Engineer: The target is UPF0231 protein AMR76_15490: MEFEFTKNTLLGEYYVTCSMEHQIVARWLQEEIAQDRTKIEHVLALLEKAHQCPAQEWSYPGREISLMICGDEVTVQDNALNYGHDIELESEFELYDSESVAQCGLEDFESLLMQWQDFLAGY

The starting antibody Fv is: VH: QVELVQSGAEVKKPGESLKISCKGSGYTFSRSNIGWVRQAPGKGLEWMGIIILVESEIRYSPSFQGQVTISADKSISTAYLQWSSLKASDTAMYYCARVMFLQTRAIILYWGQGTLVTVSS VL: DIALTQPASVSGSPGQSITISCTGTSSNIGGHNSVSWYQQHPGKAPKLMIYEVSNPYSGVSNRFSGSKSGNTASLTISGLQAEDEADYYCSSYDTSLKLLVFGGGTKLTVL

Co-folded model of the target and the binder:
């Protein structure tokens, strides 16, 4: 997955863009994390815990979009897809698209956060 | 910022009806889950039930099934808790809460400020 | 309804560590990692401290930690401070009932 970071110096706004398959990851980074360095550090610490304990499922709940981490995979998901012990597969397919959920490798996700952190610090 | 703002305190008599409200802002209300929690004076927190707006599903705790009605109006981002006939034992603080499901896990991230309901003759 | 079991009260001196227990069953504590801990000061709404057994919520001091063993979860507060004096509630999702359940609450007094 490839991400582009942009700062509009006139408006003081930060933008994240990426491939169509990872649009919700870009939204999560821009809307849930934004410029909050404490949140970045918290998520990085959570990814380290997940690396050390890969059999356990870990999560980072967001306002609209949440992370779920299991093994070496990070799922970024719209909160509307999480409603408990619903196992109806056809309902999930009807709600499921790249703007509602995406998956990426744990190391790639960690790298994204480090690049975002560096971008915020250098610019 | 996510905010849950509840209706003001109520003083009622036994047998009266009541509907209290919880308005959500700062997020997409219609795609969320709103739970209700009771706290009687000097007592602990009790789970009452939840409305899952995406599925239009309501789940009640057995102790509250048939005792209250949970509902919502998505067009004004508001959830409701309602009694058809109040009892003195309904005197309590009532919190609404935004519940986040993460697969088989559930978390209460955001709480309303509470609505004090006093029922006395 | 099923409720989680907590001690009614716990006390400690400033700077000490204390632990609050929360005991349930395999359907709410033992079988999955859904335990949360809430702090409630008098007259205020509860606030989330720990979720998924051991994950601190954003902005929560690292003095607060959580764990579980079998059907018993624990909240540990180290370096106890006066502002930690509050009521503490555990909760979990019960997979058999498909409902949240709370513990009875524990009053922490800082002496």
């Amino acid at each position: 997955m490839e991400f582009e970071f942009t700062k509009n110096t006139l408006l003081g706004e930060y933008y994240v863009t990426c491939s169509m398959e990872h649009q919700i990851v870009a939204r999560w980074l821009q809307e849930e994390i934004a410029q909050d360095r404490t949140k970045i550090e918290h998520v990085l610490a959570l990814l380290e815990k997940a690396h050390q304990c890969p059999a356990q499922e870990w999560s980072y709940p967001g306002r609209e979009i949440s992370l779920m981490i299991c093994g070496d995979e990070v799922t970024v998901q719209d909160n509307a897809l999480n409603y408990g012990h619903d196992i109806e597969l056809e309902s999930e397919f009807e709600l499921y698209d790249s703007e509602s959920v995406a998956q990426c490798g744990l190391e790639d996700f960690e790298s994204l956060l480090m690049q975002w952190q560096d971008f915020l610090a250098g610019y | 910022q996510v905010e849950l703002v509840q209706s003001g305190a109520e003083v009622k008599k036994p047998g009266e009806s009541l509907k209290i409200s919880c308005k959500g802002s700062g997020y997409t209300f219609s795609r969320s889950n709103i739970g209700w929690v009771r706290q009687a004076p000097g007592k602990g927190l009790e789970w009452m039930g939840i409305i899952i707006l995406v599925e239009s599903e309501i789940r009640y705790s057995p102790s509250f099934q048939g005792q209250v009605t949970i509902s919502a109006d998505k067009s004004i981002s508001t959830a409701y808790l309602q009694w058809s006939s109040l009892k003195a034992s309904d005197t309590a603080m009532y919190y609404c809460a935004r519940v986040m499901f993460l697969q088989t896990r559930a978390i209460i991230l955001y709480w309303g400020q509470g609505t004090l309901v006093t029922v006395s003759s | 309804d099923i409720a989680l079991t907590q001690p009614a009260s716990v006390s400690g001196s400033p700077g000490q560590s204390i632990t609050i227990s929360c005991t349930g069953t395999s359907s709410n504590i033992g079988g999955h990692n859904s335990v949360s801990w809430y702090q409630q000061h008098p007259g205020k709404a509860p606030k989330l401290m720990i979720y998924e057994v051991s994950n601190p919520y954003s902005g929560v001091s690292n003095r607060f930690s959580g764990s579980k063993s079998g059907n018993t979860a624990s909240l540990t507060i180290s370096g106890l401070q006066a502002e930690d004096e509050a009521d503490y509630y555990c909760s979990s999702y019960d997979t058999s009932l498909k409902l949240l359940v709370f513990g009875g609450g524990t009053k922490l007094t800082v002496l």

Analyst: All structures and changes in binding here are predictions, not measurements.

Engineer: With each chain numbered sequentially, H: and L: marking the heavy and light chains, and target residues unprefixed, what does H:L102→I do?

Analyst: It leaves the score about level, so the starting sequence remains the working design. In CDR-H3, leucine grazes S59, P61, S66 and N82, while isoleucine rests against M68. These equally sized hydrophobic side chains seem to trade contacts of similar value.

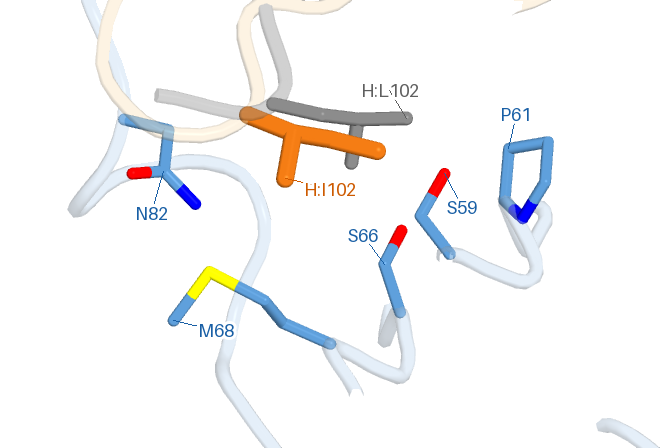
H:L102→I near S59, P61, S66, M68 and N82, with the old side chain gray, the new one orange and target residues blue. Throughout, dashed lines are the polar contacts of just the one model drawn; the text goes by what most predictions agree on, which may be fewer bonds.

Engineer: What about H:R98→A?

Analyst: That mutant is far inferior by the score. The arginine, at the base of CDR-H3, hydrogen-bonds to the backbone of R63. Alanine's side chain cannot donate that bond, and the antibody has no reliable placement with it, suggesting that arginine is an anchor.

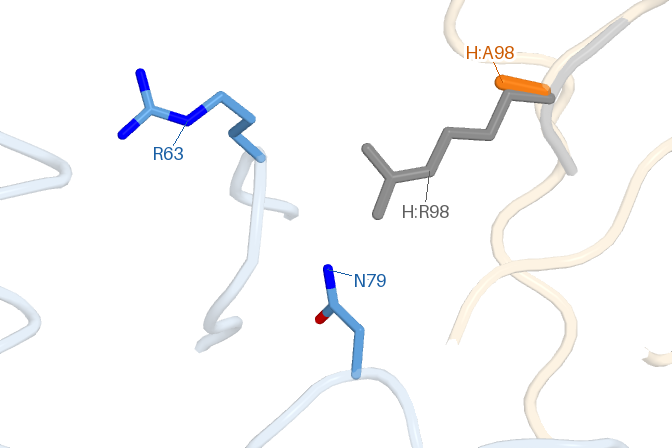
H:R98→A laid onto the earlier design's pose, beside R63 and N79.

Engineer: And H:R31→L with H:I107→F?

Analyst: The pair is expected to reduce affinity sharply. H:R31 in CDR-H1 forms a salt bridge with D78 and leans on A80, while H:I107 in CDR-H3 only brushes P61. The mutant's position is uncertain. Losing the charge or crowding P61 could each be responsible.

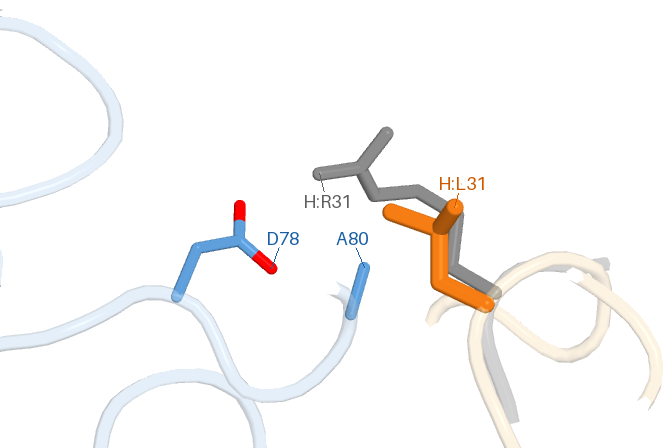
H:R31→L superimposed on the earlier design's pose, with D78 and A80.

Engineer: How do L:Y93→R and L:K98→Y fare together?

Analyst: The modelled interface improves, and both CDR-L3 substitutions enter the working design. L:Y93 has no stable target contact, and its replacement just reaches H85. Where L:K98 only skims H85, tyrosine hydrogen-bonds to the Y83 backbone and lies against Y83, D86 and I87. Elsewhere, H:L102 gains contact with M68, and L:L97 with G84. A ring tipped with a hydroxyl plausibly suits this target loop, though neither substitution is tested alone.

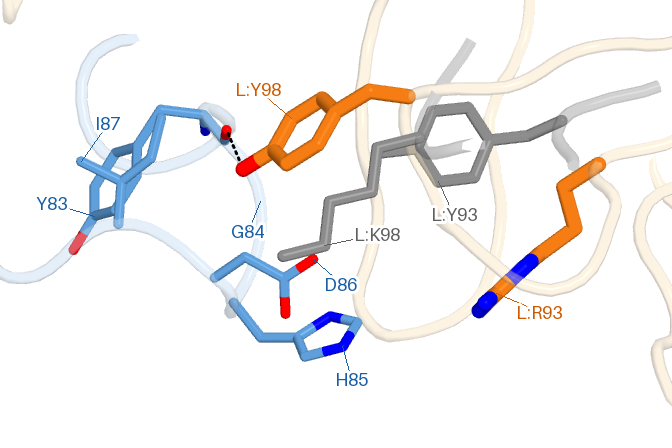
L:K98→Y and L:Y93→R beside the target stretch from Y83 to I87.

Engineer: What happens with H:I52→F plus H:L102→I?

Analyst: The modelled interface deteriorates badly, and the pair is dropped. In the working design, H:I52 of CDR-H2 sits against Y83 and I87, and H:L102 against P61 and M68. No dependable arrangement emerges for the mutant. Since H:L102→I is neutral in the starting design, the bulky phenylalanine is the likelier cause, but the combination could matter too.

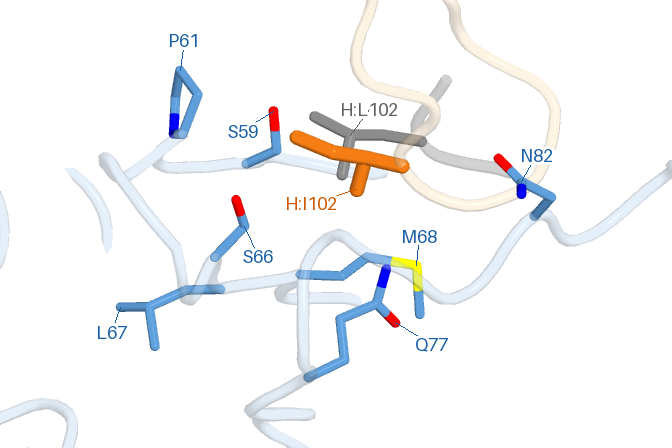
H:L102→I among target residues including S59, P61, M68 and N82.

Engineer: What does L:L97→I do?

Analyst: Predicted affinity is essentially unchanged, so leucine stays. Either residue at this CDR-L3 position rests on G84. Glycine leaves its backbone exposed, and both shapes apparently cover it equally well.

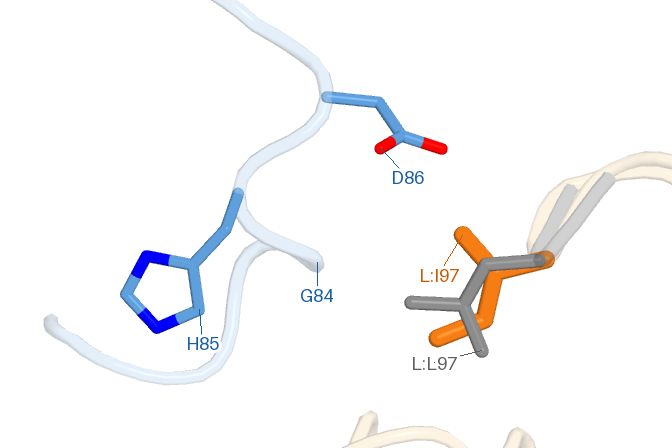
L:L97→I next to G84, H85 and D86.

Engineer: And H:N33→H together with H:M100→N?

Analyst: By the score, this mutant is greatly inferior to the working design. H:N33 in CDR-H1 hydrogen-bonds to the N82 backbone, and H:M100 in CDR-H3 fits against P61 and N79. Histidine may misalign the bond, while a short, polar asparagine may fail to replace methionine's nonpolar surface. The mutant cannot be placed with confidence, so both explanations are tentative.

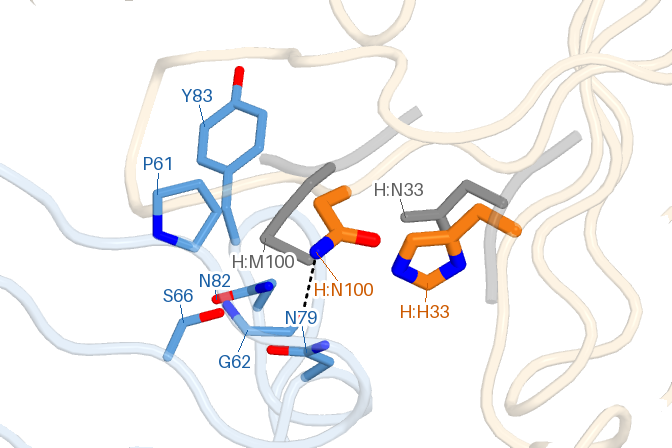
H:M100→N and H:N33→H with target residues including P61, N79 and N82.

Engineer: What comes of L:Y51→F?

Analyst: It is expected to enhance affinity and joins the working design. This framework tyrosine hydrogen-bonds to the S59 backbone and contacts P61. Phenylalanine gives up the bond but lies against both residues. Meanwhile, L:N55 gains a hydrogen bond to the S59 backbone, L:E52 meets W58, and H:F101 forms a backbone-to-backbone bond with N82. Removing the hydroxyl may let the surfaces settle together while a neighbor takes over its polar role.

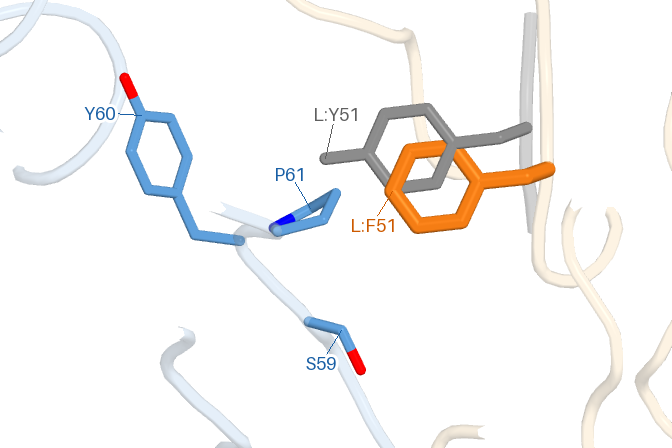
L:Y51→F alongside S59, Y60 and P61.

Engineer: How about L:P56→L, in CDR-L2?

Analyst: The modelled interface deteriorates severely, so proline stays. Proline makes only glancing contact with H42 and K49, and leucine with H42, which explains little. Farther away, H:N33 and H:F101 lose their hydrogen bonds to N82, and L:Y98 loses its bond to Y83. Proline's rigid ring may hold a loop shape that seats the whole antibody.

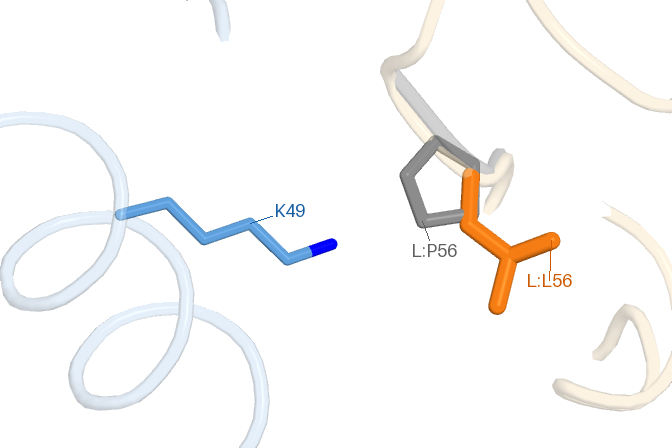
L:P56→L shown with the target's K49.

Engineer: What about H:V54→A with L:E52→R?

Analyst: A large drop in affinity is predicted. H:V54 in CDR-H2 hardly reaches A80, whereas L:E52 in CDR-L2 contacts W58 and hydrogen-bonds to both the side chain and backbone of S59. Arginine reverses the charge and replaces hydrogen-bond acceptors with donors. That could explain why the mutant finds no convincing fit, although the alanine may contribute.

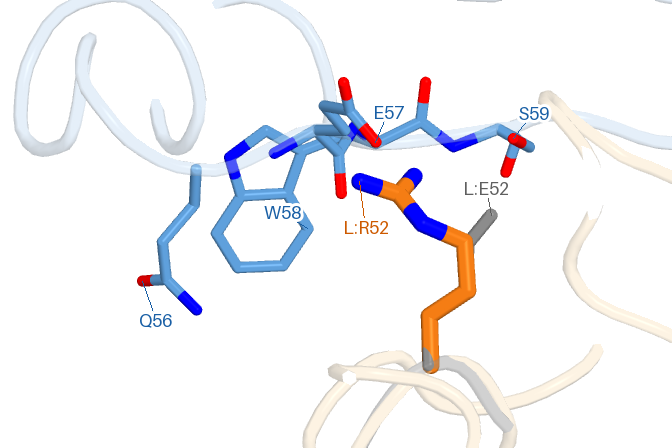
L:E52→R laid onto the earlier design's pose, near Q56, E57, W58 and S59.

Engineer: And H:V54→G with L:S58→K?

Analyst: This pair is also far inferior by the score, with no trustworthy placement. H:V54 grazes A80, and L:S58 in CDR-L2 grazes H42 and Y60. Such faint contacts do not explain the loss. Glycine might loosen CDR-H2, or the long, charged lysine might fit poorly.

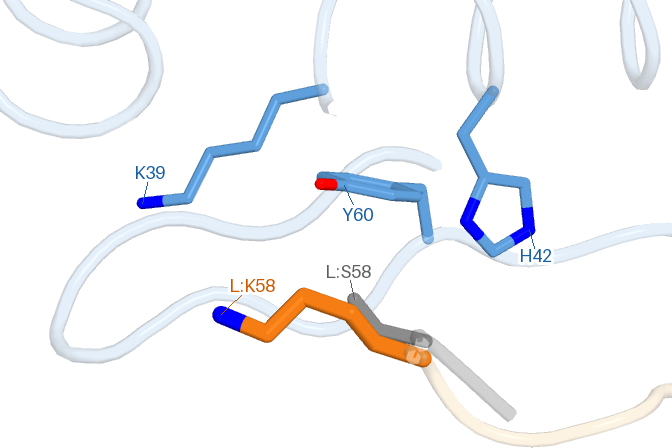
L:S58→K with the target's K39, H42 and Y60.

Engineer: What follows from H:R31→K and H:Q103→F?

Analyst: The mutant is superior by the score and becomes the working design. H:R31 by now contacts A80 without its earlier salt bridge, and lysine preserves both that contact and the charge. In CDR-H3, H:Q103 meets only M68, while phenylalanine spreads across E57, M68, I69 and C70. The H:G26 backbone also gains a hydrogen bond to R63, and H:L102 gains contact with N82. An aromatic ring on this largely nonpolar strand is a plausible reason, though its effect cannot be separated from the lysine's.

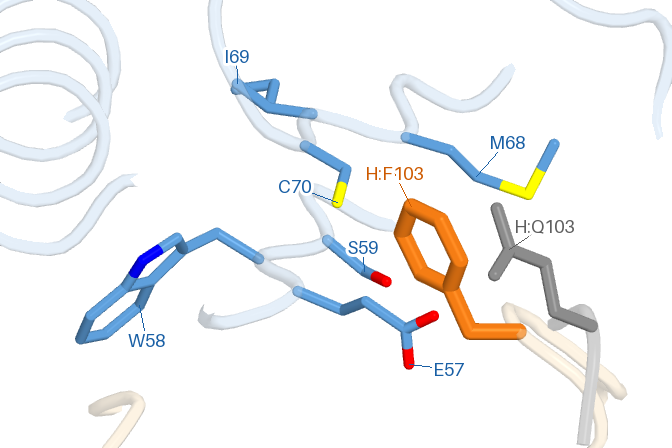
H:Q103→F with target residues including E57, M68, I69 and C70.

Engineer: How does H:M100→Y with L:E52→S compare?

Analyst: It is expected to reduce affinity greatly and is set aside. H:M100 nestles among P61, N79 and N82, where a rigid tyrosine may be too large. Serine may be too short to reproduce the hold of L:E52 on W58 and S59. The mutant's geometry is unresolved, so either could be at fault.

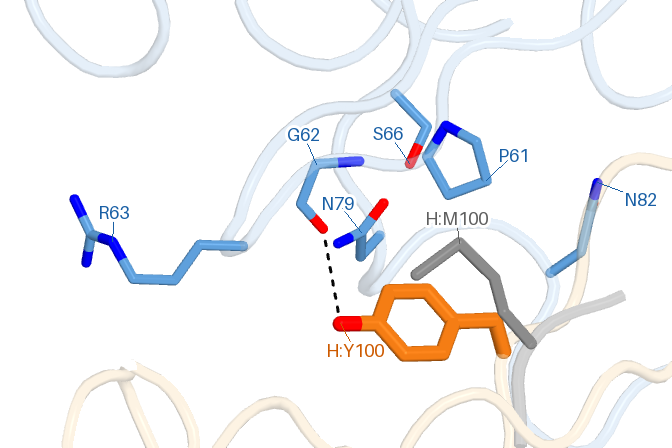
H:M100→Y amid target residues including P61, S66, N79 and N82.

Engineer: What does H:G26→Y do?

Analyst: The modelled interface deteriorates markedly, and glycine is kept. Its backbone bond from CDR-H1 to R63 gives way to faint tyrosine contacts with R63 and E64. H:T28 loses its backbone bond to E64, and H:L102 its contact with N82. New contacts of H:T28 with E64, H:I52 with I87 and L:Y57 with P61 do not compensate. Glycine probably permits a backbone shape that tyrosine disfavors.

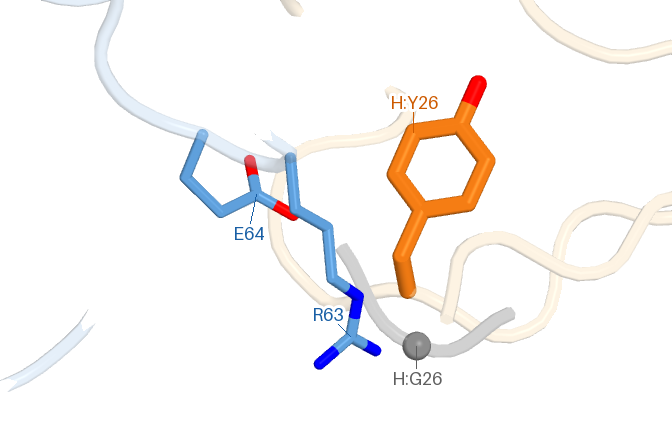
H:G26→Y near R63 and E64, with the old binder laid onto the new pose.

Engineer: And H:E55→H?

Analyst: The two designs are about tied by the score, so glutamate remains. At this CDR-H2 position, glutamate touches I87, and histidine touches Y83 as well. Neither the negative charge nor the added ring contact appears decisive.

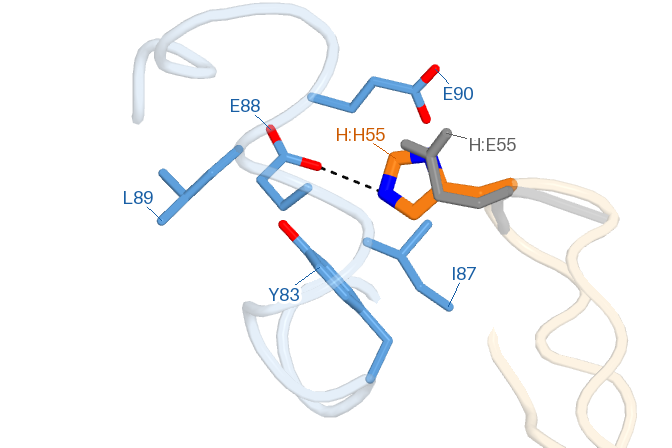
H:E55→H beside target residues including Y83 and I87.

Engineer: What about H:G26→Y combined with L:Y98→F?

Analyst: That mutant is much inferior by the score and is not adopted. H:Y26 merely brushes E64, without glycine's bond to R63. L:F98 lacks the hydroxyl that bonds to the Y83 backbone and keeps no lasting target contact. The H:V2 contact with R63 disappears, as do the H:T28 backbone bond to E64 and the H:N33 bond to N82. Salt bridges do form from H:E3 to R63 and H:R98 to E64, and L:Y57 meets P61. Since H:G26→Y alone is very damaging, the phenylalanine's share is unclear.

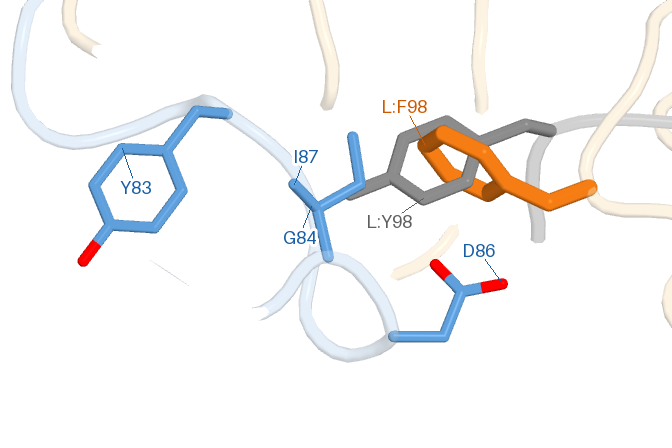
L:Y98→F with Y83, G84, D86 and I87.

Engineer: Which design is best overall?

Analyst: The one carrying H:R31→K, H:Q103→F, L:Y51→F, L:Y93→R and L:K98→Y. It is far superior to the start by the score, and its interface is confidently predicted. Its sequence is: VH: QVELVQSGAEVKKPGESLKISCKGSGYTFSKSNIGWVRQAPGKGLEWMGIIILVESEIRYSPSFQGQVTISADKSISTAYLQWSSLKASDTAMYYCARVMFLFTRAIILYWGQGTLVTVSS VL: DIALTQPASVSGSPGQSITISCTGTSSNIGGHNSVSWYQQHPGKAPKLMIFEVSNPYSGVSNRFSGSKSGNTASLTISGLQAEDEADYYCSSRDTSLYLLVFGGGTKLTVL

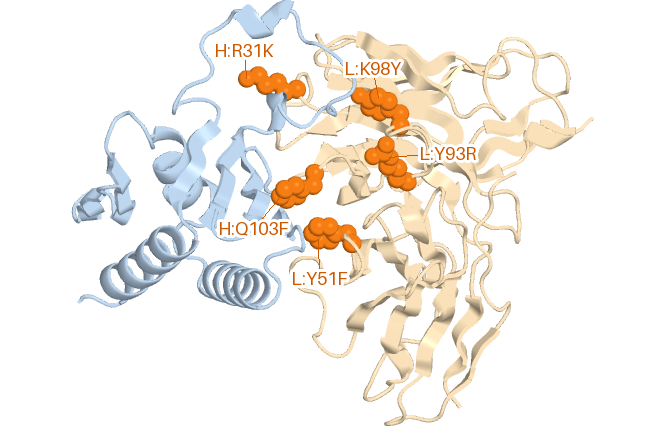
The whole final complex, with the target pale blue, the binder pale orange and side chains that differ from the start as orange spheres.

Engineer: So what does this target want from a binder?

Analyst: The predictions favor a hydrophobic CDR-H3, with H:M100 and H:L102 around P61 and N82, H:F101 along N82 to G84, and H:F103 over M68 to C70. Nearby, they prefer phenylalanine to tyrosine at L:51, against S59 and P61.

Around that core, they favor polar groups that often address the target's backbone: H:R98 at R63, H:N33 at N82, L:Y98 at Y83, and L:E52 and L:N55 at S59. H:T28 bonds to E64, and the positive H:R105 pairs with E57.

Isoleucine at L:97 and histidine at H:55 appear tolerated. The clearest things to avoid are truncating H:R98 and putting larger residues in place of H:G26 or L:P56, which probably shape their loops. Paired substitutions suggest, less firmly, keeping H:N33, H:I52, H:V54, H:M100, L:E52 and a positive side chain at H:31.